The target was proteasome assembly chaperone 3 from Nitrososphaerota, or possibly one domain of it, and the binder was a nanobody of 113 residues.

Target sequence: MSSSDHRTIAVETENRKFDVKILKYENAFFISISEGPSRLGGMIISIGSGPSPSSSEIIPTRQDSLFLKLISQKMASEIRGLCIVSLSVQHELGAGPSKVLIEKITEAIRS

Starting nanobody: QVQLVESGGGLVQPGRSLRLSCAASGYSISTKDMAWYRQAPGKQRELVASINPGGNPLYADSVKGRFTISRDNGKNTVYLQMNSLKPEDTAVYYCNVLFGDYWGQGTQVTVSS

Modelled complex:
């Protein structure tokens, strides 16, 4: 069985290219998103086991903090557990790349 | 056909308040994450606030503590209460399903002396 505890996907949108690495645990995801060099950046953990998801910043960032909360809560709810997301980009995502990233990551997790 | 109609914008002085409304038709918002976005001239459209079906809100740091998103599923409507308005809040405000594809006309908010 190709048991993908580790998956890498590439996402290209609006002339930007993002590498996404997904580690899956029984109760959690760790997702890193990088543009250019493979680095960790702003980082948030969310808990999705319950009707009211919650988030805590591990590494605060002024850019894209709402995106990090949204995706980490969404993925934590999918697994009914924890999700850590790291984002390292050249400049802020904006609404377009945020949408495509969430869609592609969700698709990858559900396959 | 899905439609989202924003209203409640206007010209106000700094420090004042406005309440925006977003009436949805063609589908129910009750199971959707809903959001407010804004776009200032020459800038990218940015996400300002979101609210999930359970009523849990999230805010951009620039508006946290000043803006409140809420929903009334019975009226199929989403609101944005904007307090302590600043000139930097000047933009066209749009509502949508979170990361939705289709945009209405929006409602202009101008904060100026």
């Amino acid at each position: 069985m190709s048991s993908s505890d580790h998956r890498t996907i590439a996402v290209e949108t609006e002339n930007r290219k993002f590498d996404v690495k997904i580690l899956k645990y029984e109760n959690a995801f760790f997702i890193s998103i990088s543009e250019g060099p493979s680095r960790l950046g702003g980082m948030i953990i969310s808990i999705g086991s319950g009707p009211s998801p919650s988030s805590s910043e591990i590494i605060p960032t002024r850019q894209d903090s709402l995106f990090l909360k949204l995706i980490s809560q969404k993925m934590a709810s999918e697994i009914r557990g924890l999700c850590i997301v790291s984002l390292s980009v050249q400049h802020e995502l904006g609404a377009g790349p945020s949408k495509v990233l969430i869609e592609k990551i969700t698709e990858a997790i559900r396959s | 056909q899905v439609q989202l109609v924003e209203s409640g914008g206007g010209l106000v002085q700094p420090g004042r308040s406005l309440r925006l409304s977003c009436a949805a038709s063609g589908y129910s918002i009750s199971t959707k994450d809903m959001a407010w976005y804004r776009q200032a001239p020459g800038k990218q459209r940015e996400l300002v606030a979101s609210i999930n079906p359970g009523g849990n809100p999230l805010y951009a740091d620039s508006v946290k503590g000043r803006f409140t998103i809420s929903r009334d599923n019975g009226k199929n409507t989403v609101y944005l209460q904007m307090n302590s308005l600043k000139p930097e809040d000047t933009a066209v405000y749009y509502c949508n399903v979170l990361f939705g594809d289709y945009w209405g006309q929006g409602t202009q908010v101008t904060v100026s002396s």

The site was mostly helical. One stretch of the target supplied Leu66, Lys69, Leu70, Gln73 and Lys74, and another Ala95, Lys99, Val100, Ile102, Glu103 and Thr106, with loop residues such as Ser52 and Pro53 alongside. Numbering runs sequentially along each chain and follows no antibody scheme.

All structures and changes in binding were predicted, and none was measured. Each trial mutated the template, meaning the best nanobody up to that point.

## Trial 1: Leu58 to Tyr, Phe99 to Leu

Leu58 in CDR2, which lay against target Lys69, Leu70 and Gln73, became Tyr. Phe99 in CDR3, which contacted target Leu70, Ser98, Lys99 and Ile102, became Leu. All told, the variant was predicted to bind far more weakly. No reliable pose emerged, and this trial alone could not assign the loss to either mutation.

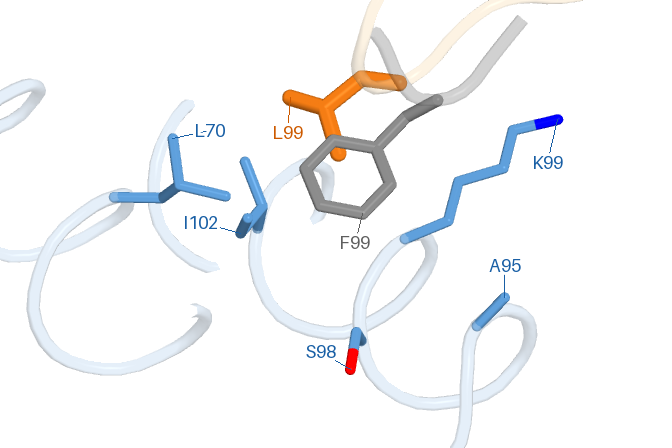
Phe99 (gray) to Leu (orange), overlaid on the template's pose, with target Leu70, Lys99 and Ile102 among the residues in blue. Each close-up shows one of several predicted models, with close polar atoms joined by dashes; only those that persist from model to model count as bonds in the text.

## Trial 2: Leu98 to His

Leu98 in CDR3 rested on target Leu70. Against the template, the His variant came out far weaker in predicted binding. It could not be placed confidently, but a polar ring was plausibly a poor partner for leucine.

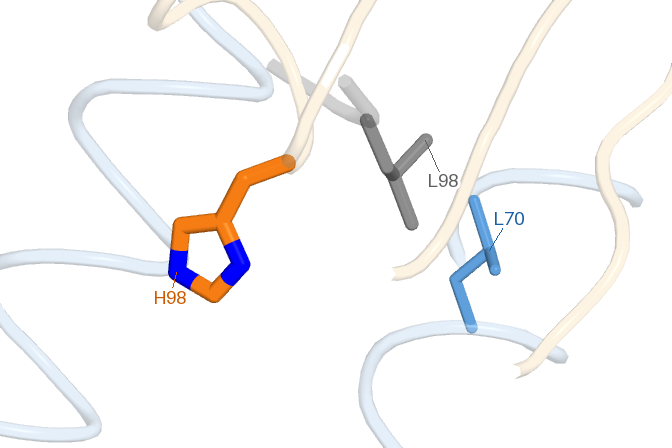
Leu98 to His, overlaid on the template's pose beside target Leu70.

## Trial 3: Phe99 to Leu

Phe99, with its contacts to target Leu70, Ser98, Lys99 and Ile102, was now changed to Leu alone. The result was predicted to be about as tight a binder as the template, which was retained. Leu kept only the contact with target Ile102, suggesting that the aromatic ring was dispensable.

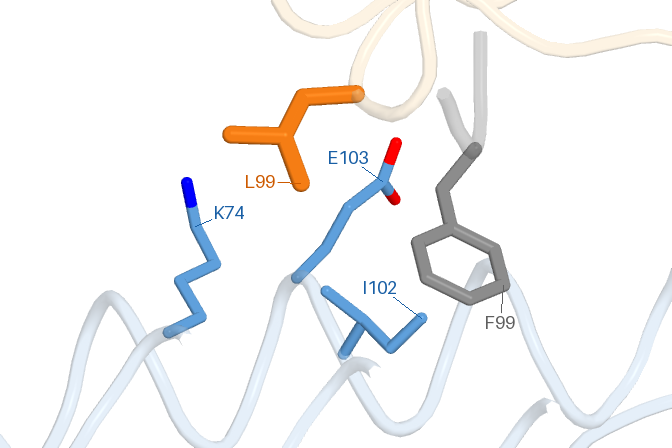
Phe99 to Leu near target Lys74, Ile102 and Glu103, with the old binder overlaid on the new pose.

## Trial 4: Leu58 to Tyr

Tyr alone replaced Leu58, the neighbor of target Lys69, Leu70 and Gln73. This variant was predicted to bind far more weakly and had no dependable pose. The mutation was therefore enough to account for trial 1, probably because the larger, rigid ring did not fit against the helix.

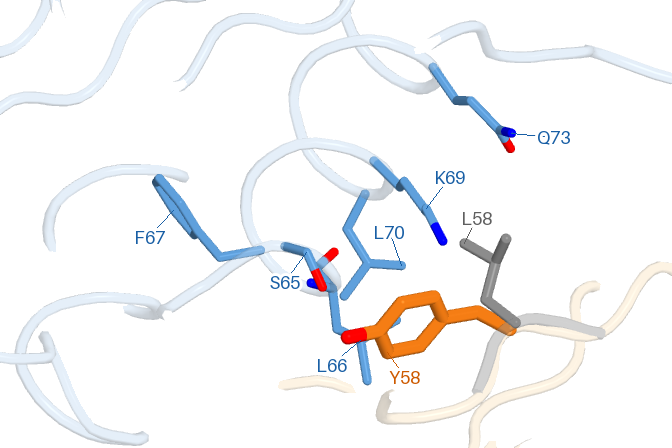
Leu58 to Tyr, overlaid on the template's pose near target Leu66, Lys69, Leu70 and Gln73.

## Trial 5: Asp101 to Glu

Asp101 in CDR3, which formed a salt bridge with target Lys99, was lengthened to Glu. Set against the template, the variant was predicted to bind tighter, and it took over as template.

The salt bridge persisted. Binder Tyr37 gained packing with target Ala95, binder Arg45 a backbone hydrogen bond to the same alanine, and binder Tyr59 one to target Lys69. The extra methylene may have preserved the charge pair while letting the nanobody settle more closely.

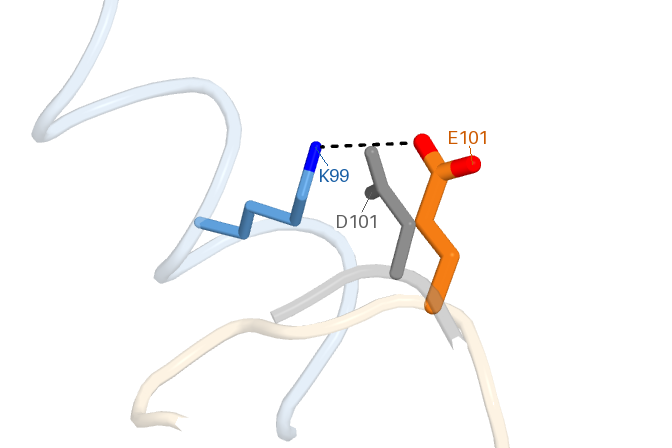
Asp101 to Glu beside target Lys99.

## Trial 6: Ser50 to Val, Phe99 to Glu

Ser50 in CDR2, which grazed target Leu66 and Leu70, became Val. Phe99, then against target Ser98, Lys99 and Ile102, became Glu. The result was a tighter binder in the prediction, and both mutations were carried forward.

The pose shifted. Val50 met target Leu70, while Glu99 lay along target Ile102, Glu103 and Thr106 and hydrogen-bonded to the threonine, as Phe's side chain could not. Binder Asp33 gained a salt bridge with target Lys74, and binder Asn56 and Leu98 reached target Pro53 and Ile102 respectively. These gains apparently outweighed lost backbone hydrogen bonds to target Ser65 and Lys69, though neither mutation could be credited separately.

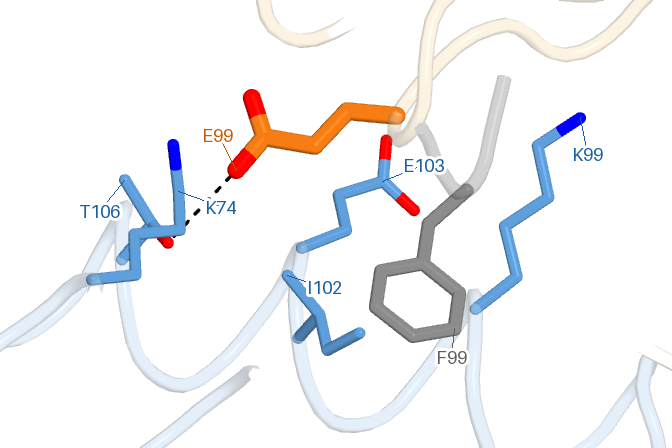
Phe99 to Glu near target Lys74, Ile102, Glu103 and Thr106, with the old binder overlaid on the new pose.

## Trial 7: Val50 to Ser

Val50, in contact with target Leu70, was returned to Ser. All told, predicted binding hardly differed, and the template kept Val. Ser also touched that leucine, and binder Val97 and Leu98 gained backbone hydrogen bonds to target Lys99. Since Val was dispensable, Glu99 was the likely source of the preceding gain.

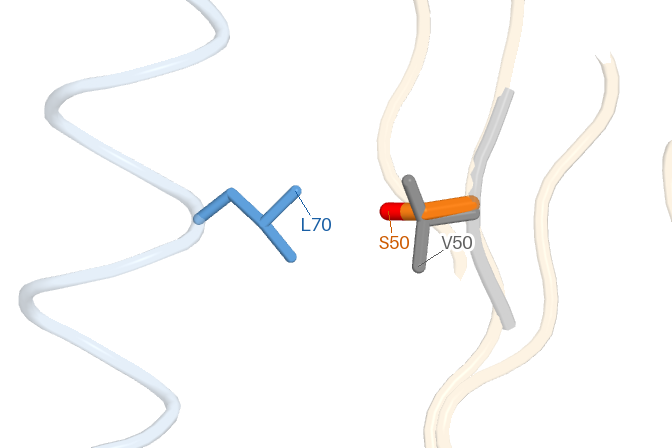
Val50 to Ser beside target Leu70.

## Trial 8: Val97 to Ile

Val97 in CDR3, which only brushed target Lys99, became Ile. Variant and template were predicted to bind about equally, so Val stayed. Ile made the same marginal contact, and its extra carbon apparently found nothing to engage.

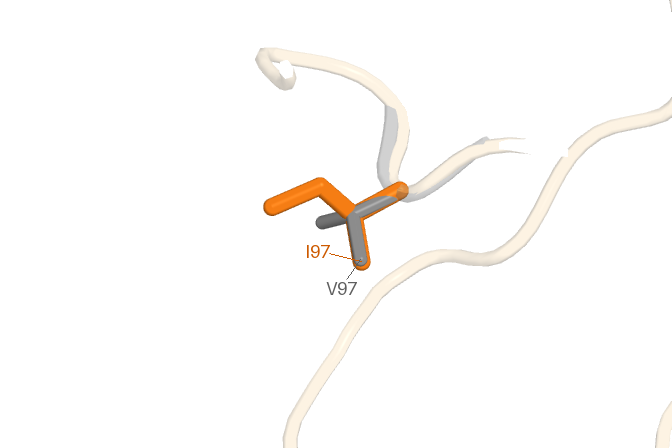
Val97 to Ile, with no target residue close enough to be drawn.

## Trial 9: Leu58 to Met

Leu58, by now against target Leu66, Lys69, Leu70 and Gln73, became Met. The result was predicted to be a looser binder than the template. Met lost target Leu66, and binder Glu99 lost its hydrogen bond to target Thr106. An unbranched chain seemed to fill this patch less well, despite being similarly hydrophobic.

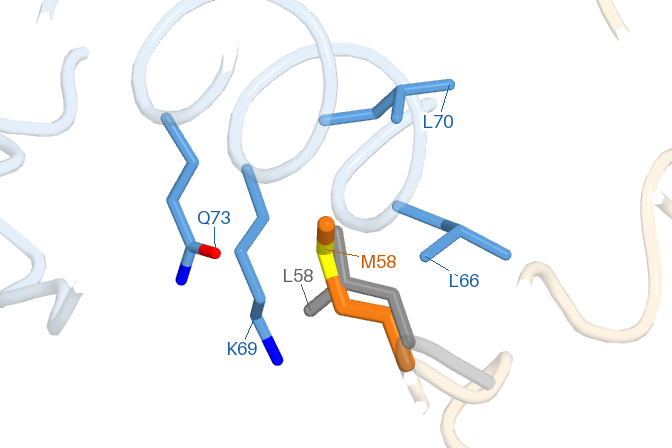
Leu58 to Met among target Leu66, Lys69, Leu70 and Gln73.

## Trial 10: Leu98 to Ile

Leu98, which touched target Leu70 and Ile102, was exchanged for its isomer Ile. The variant was predicted to bind more strongly and became the template.

Ile kept both contacts and added target Lys74. It and binder Val97 made backbone hydrogen bonds to target Lys99, although binder Glu99 lost its bond to target Thr106. Branching at the beta carbon favors an extended backbone, which may have helped align CDR3 with the target.

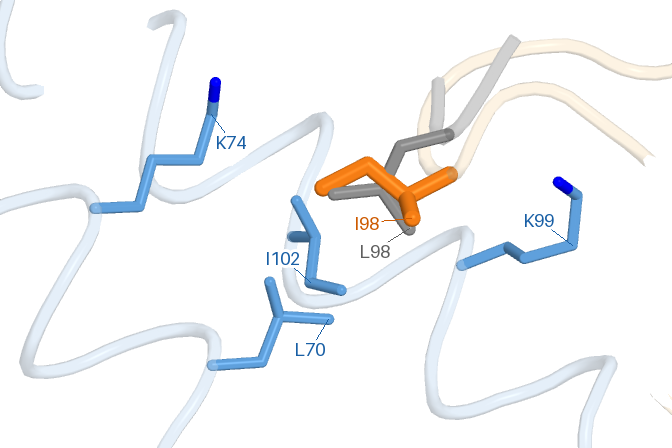
Leu98 to Ile among target Leu70, Lys74, Lys99 and Ile102.

## Trial 11: Glu99 to Leu

Glu99, now in a salt bridge with target Lys74, became Leu. Compared with the template, the variant had weaker predicted binding. Leu lay against target Ile102 and Glu103, while binder Val97 and Trp103 lost interactions with target Lys99. Nonpolar packing apparently did not repay the missing charge pair.

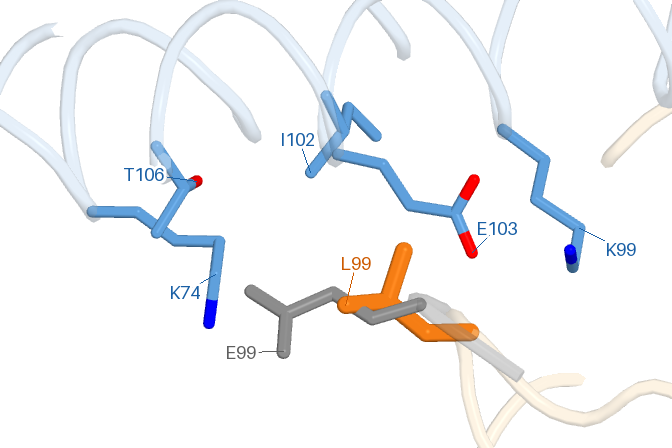
Glu99 to Leu near target Lys74, Ile102 and Glu103.

## Trial 12: Asn52 to Asp, Leu58 to Ile

Asn52 in CDR2, at the edge of target Pro53, became Asp, and Leu58, against target Leu66, Lys69, Leu70 and Gln73, became Ile. The pair gave a far looser binder in the prediction. Asp52 had no stable contact, Ile58 missed target Gln73, and binder Val97 lost its backbone bond to target Lys99. Either the new charge or the altered branching could have been responsible.

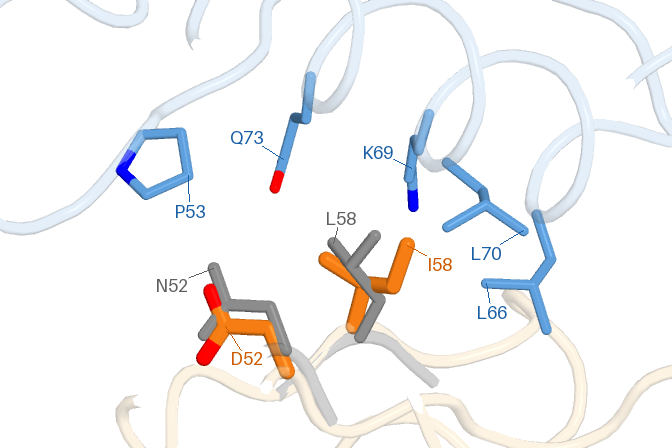
Asn52 to Asp and Leu58 to Ile, with target Pro53, Leu66, Lys69, Leu70 and Gln73.

## Trial 13: Val50 to Ser

Val50, still against target Leu70, was again changed to Ser, this time with Ile98 present. The variant was predicted to bind more strongly and became the template.

Ser only skimmed that leucine, but binder Asn96 and the Gly100 backbone gained hydrogen bonds to target Lys99, and binder Glu99 regained its bond to target Thr106. The smaller residue may have let the Ile98 version of CDR3 seat better. The same mutation had been neutral in trial 7, so its value depended on the surrounding sequence.

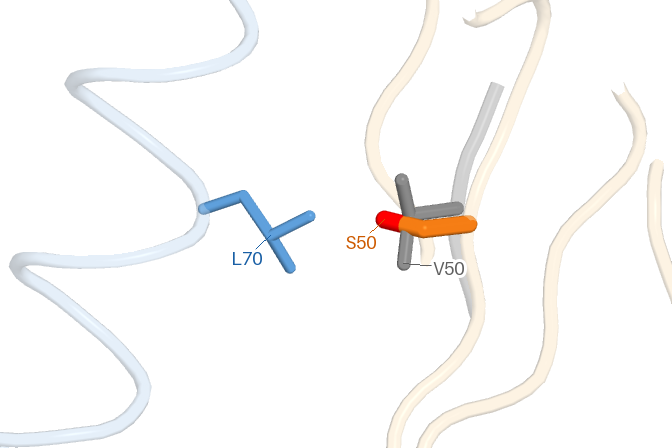
Val50 to Ser next to target Leu70.

## Trial 14: Ile98 to Trp

Ile98, nestled among target Leu70, Lys74 and Ile102, became Trp. Relative to the template, predicted binding was far weaker. No trustworthy pose was found, and the indole was probably too large for the space.

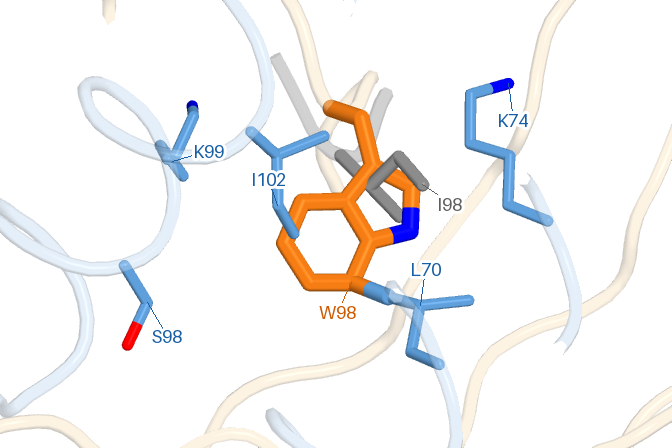
Ile98 to Trp, overlaid on the template's pose near target Leu70, Lys74 and Ile102.

## Trial 15: Asn52 to Leu

Leu replaced Asn52, which scarcely reached target Pro53. The result was predicted to be a far looser binder. Leu found target Leu70, but binder Asn96 and Gly100 lost their hydrogen bonds to target Lys99. The added hydrophobic contact may have come at the cost of CDR3's fit.

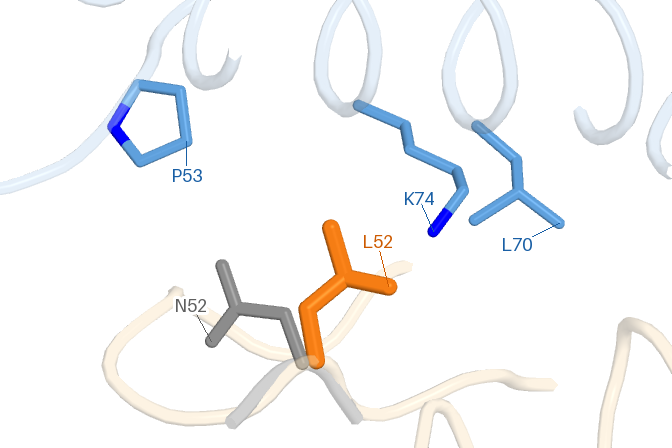
Asn52 to Leu near target Pro53, Leu70 and Lys74.

## Trial 16: Ile98 to Phe

Ile98, in contact with target Leu70, Lys74 and Ile102, became Phe. All told, this variant was predicted to bind far more weakly. Phe kept target Leu70 and Ile102 but lost Lys74, and binder Glu99 lost its backbone bond to target Lys99. Together with His and Trp, this suggested that the position tolerated rings poorly.

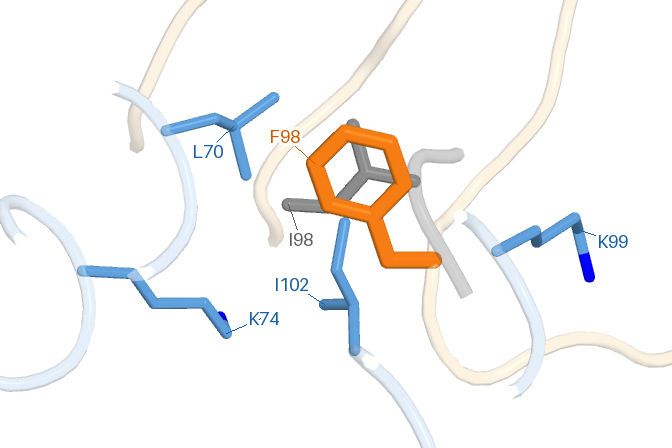
Ile98 to Phe among target Leu70, Lys74, Lys99 and Ile102.

## Trial 17: Glu99 to Asn, Gly100 to Tyr

Glu99, which paired with target Lys74 and also engaged target Lys99, Ile102, Glu103 and Thr106, became Asn. Gly100, bonded backbone to backbone with target Lys99, became Tyr. Against the template, the variant was far weaker in predicted binding.

Asn kept only target Glu103. Tyr still made a backbone hydrogen bond to target Lys99, but binder Asn96 lost its bond there. Removing the charge and restricting the backbone could both have contributed.

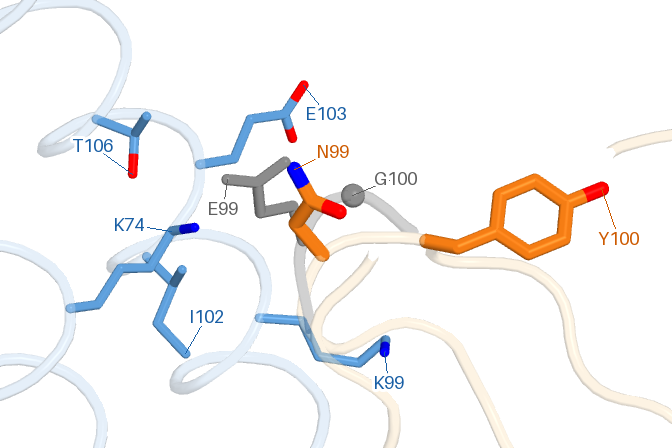
Glu99 to Asn and Gly100 to Tyr near target Lys74, Lys99, Glu103 and Thr106.

## Trial 18: Glu99 to Trp

Glu99, with its salt bridge to target Lys74 and hydrogen bonds to target Lys99 and Thr106, became Trp. The modelled result was a far looser binder. The pose shifted, and Trp contacted target Leu70, Ser98, Lys99 and Ile102, as the original Phe had. Binder Asp33 also lost its salt bridge, leaving target Lys74 without either acidic partner, a likely part of the cost.

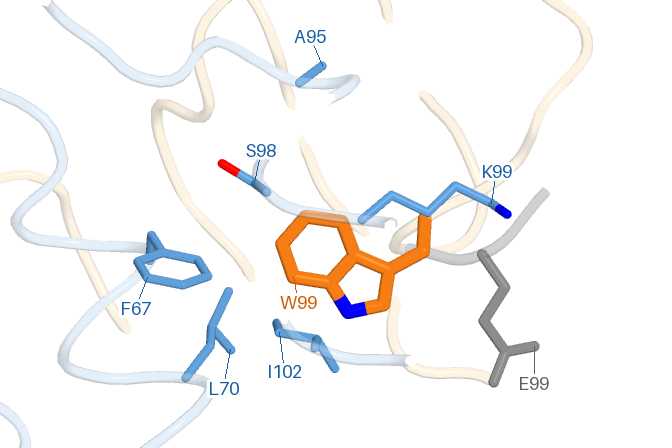
Glu99 to Trp near target Leu70, Ser98, Lys99 and Ile102, with the old binder overlaid on the new pose.

## Trial 19: Tyr59 to Ser

Tyr59 in CDR2, in glancing contact with target Leu66, became Ser. The variant was predicted to bind much as the template did and was not adopted. Ser remained equally peripheral, suggesting that the ring contributed little to the interface.

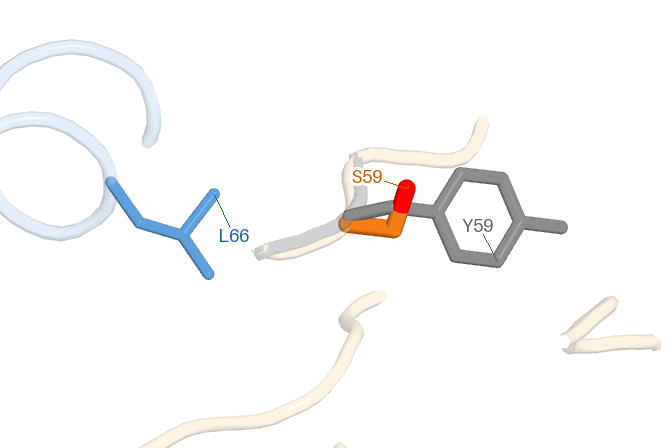
Tyr59 to Ser beside target Leu66.

## What the predictions favored

The best design was that of trial 13, predicted to bind far better than the starting nanobody. It carried Leu98 to Ile, Phe99 to Glu and Asp101 to Glu, with position 50 back at Ser.

Final nanobody: QVQLVESGGGLVQPGRSLRLSCAASGYSISTKDMAWYRQAPGKQRELVASINPGGNPLYADSVKGRFTISRDNGKNTVYLQMNSLKPEDTAVYYCNVIEGEYWGQGTQVTVSS

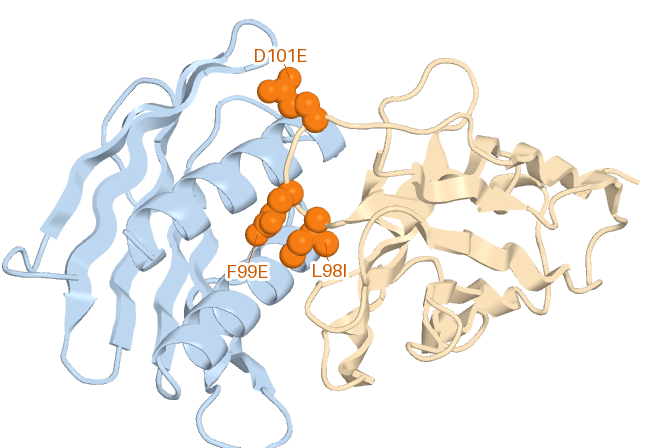
The final complex, with the target pale blue, the binder pale orange and side chains that differ from the start as orange spheres.

The predictions favored two precisely shaped aliphatic side chains around target Leu70: Leu at binder position 58, spanning target Leu66 to Gln73, and Ile at position 98, reaching target Lys74 and Ile102.

Around these, they favored polar partners for the target's lysines. Binder Glu99 and Asp33 paired with target Lys74, with Glu99 also bonding to target Thr106, while binder Asn96 and the CDR3 backbone hydrogen-bonded to target Lys99. Glu was preferred to Asp at binder position 101, although it ended against target Val100 without its earlier salt bridge. Binder Asn56 met the target's Ser52 and Pro53, and framework Tyr37, Arg45, Leu47 and Trp103 completed the interface, but none of these five was varied.

The predictions argued against rings at binder positions 58 and 98, Met at 58, and giving up the acid at 99. They also favored leaving Ser50 and Asn52 small and polar, since extra hydrophobic contact with target Leu70 from either position went with fewer CDR3 hydrogen bonds and weaker predicted binding once Ile98 was in place.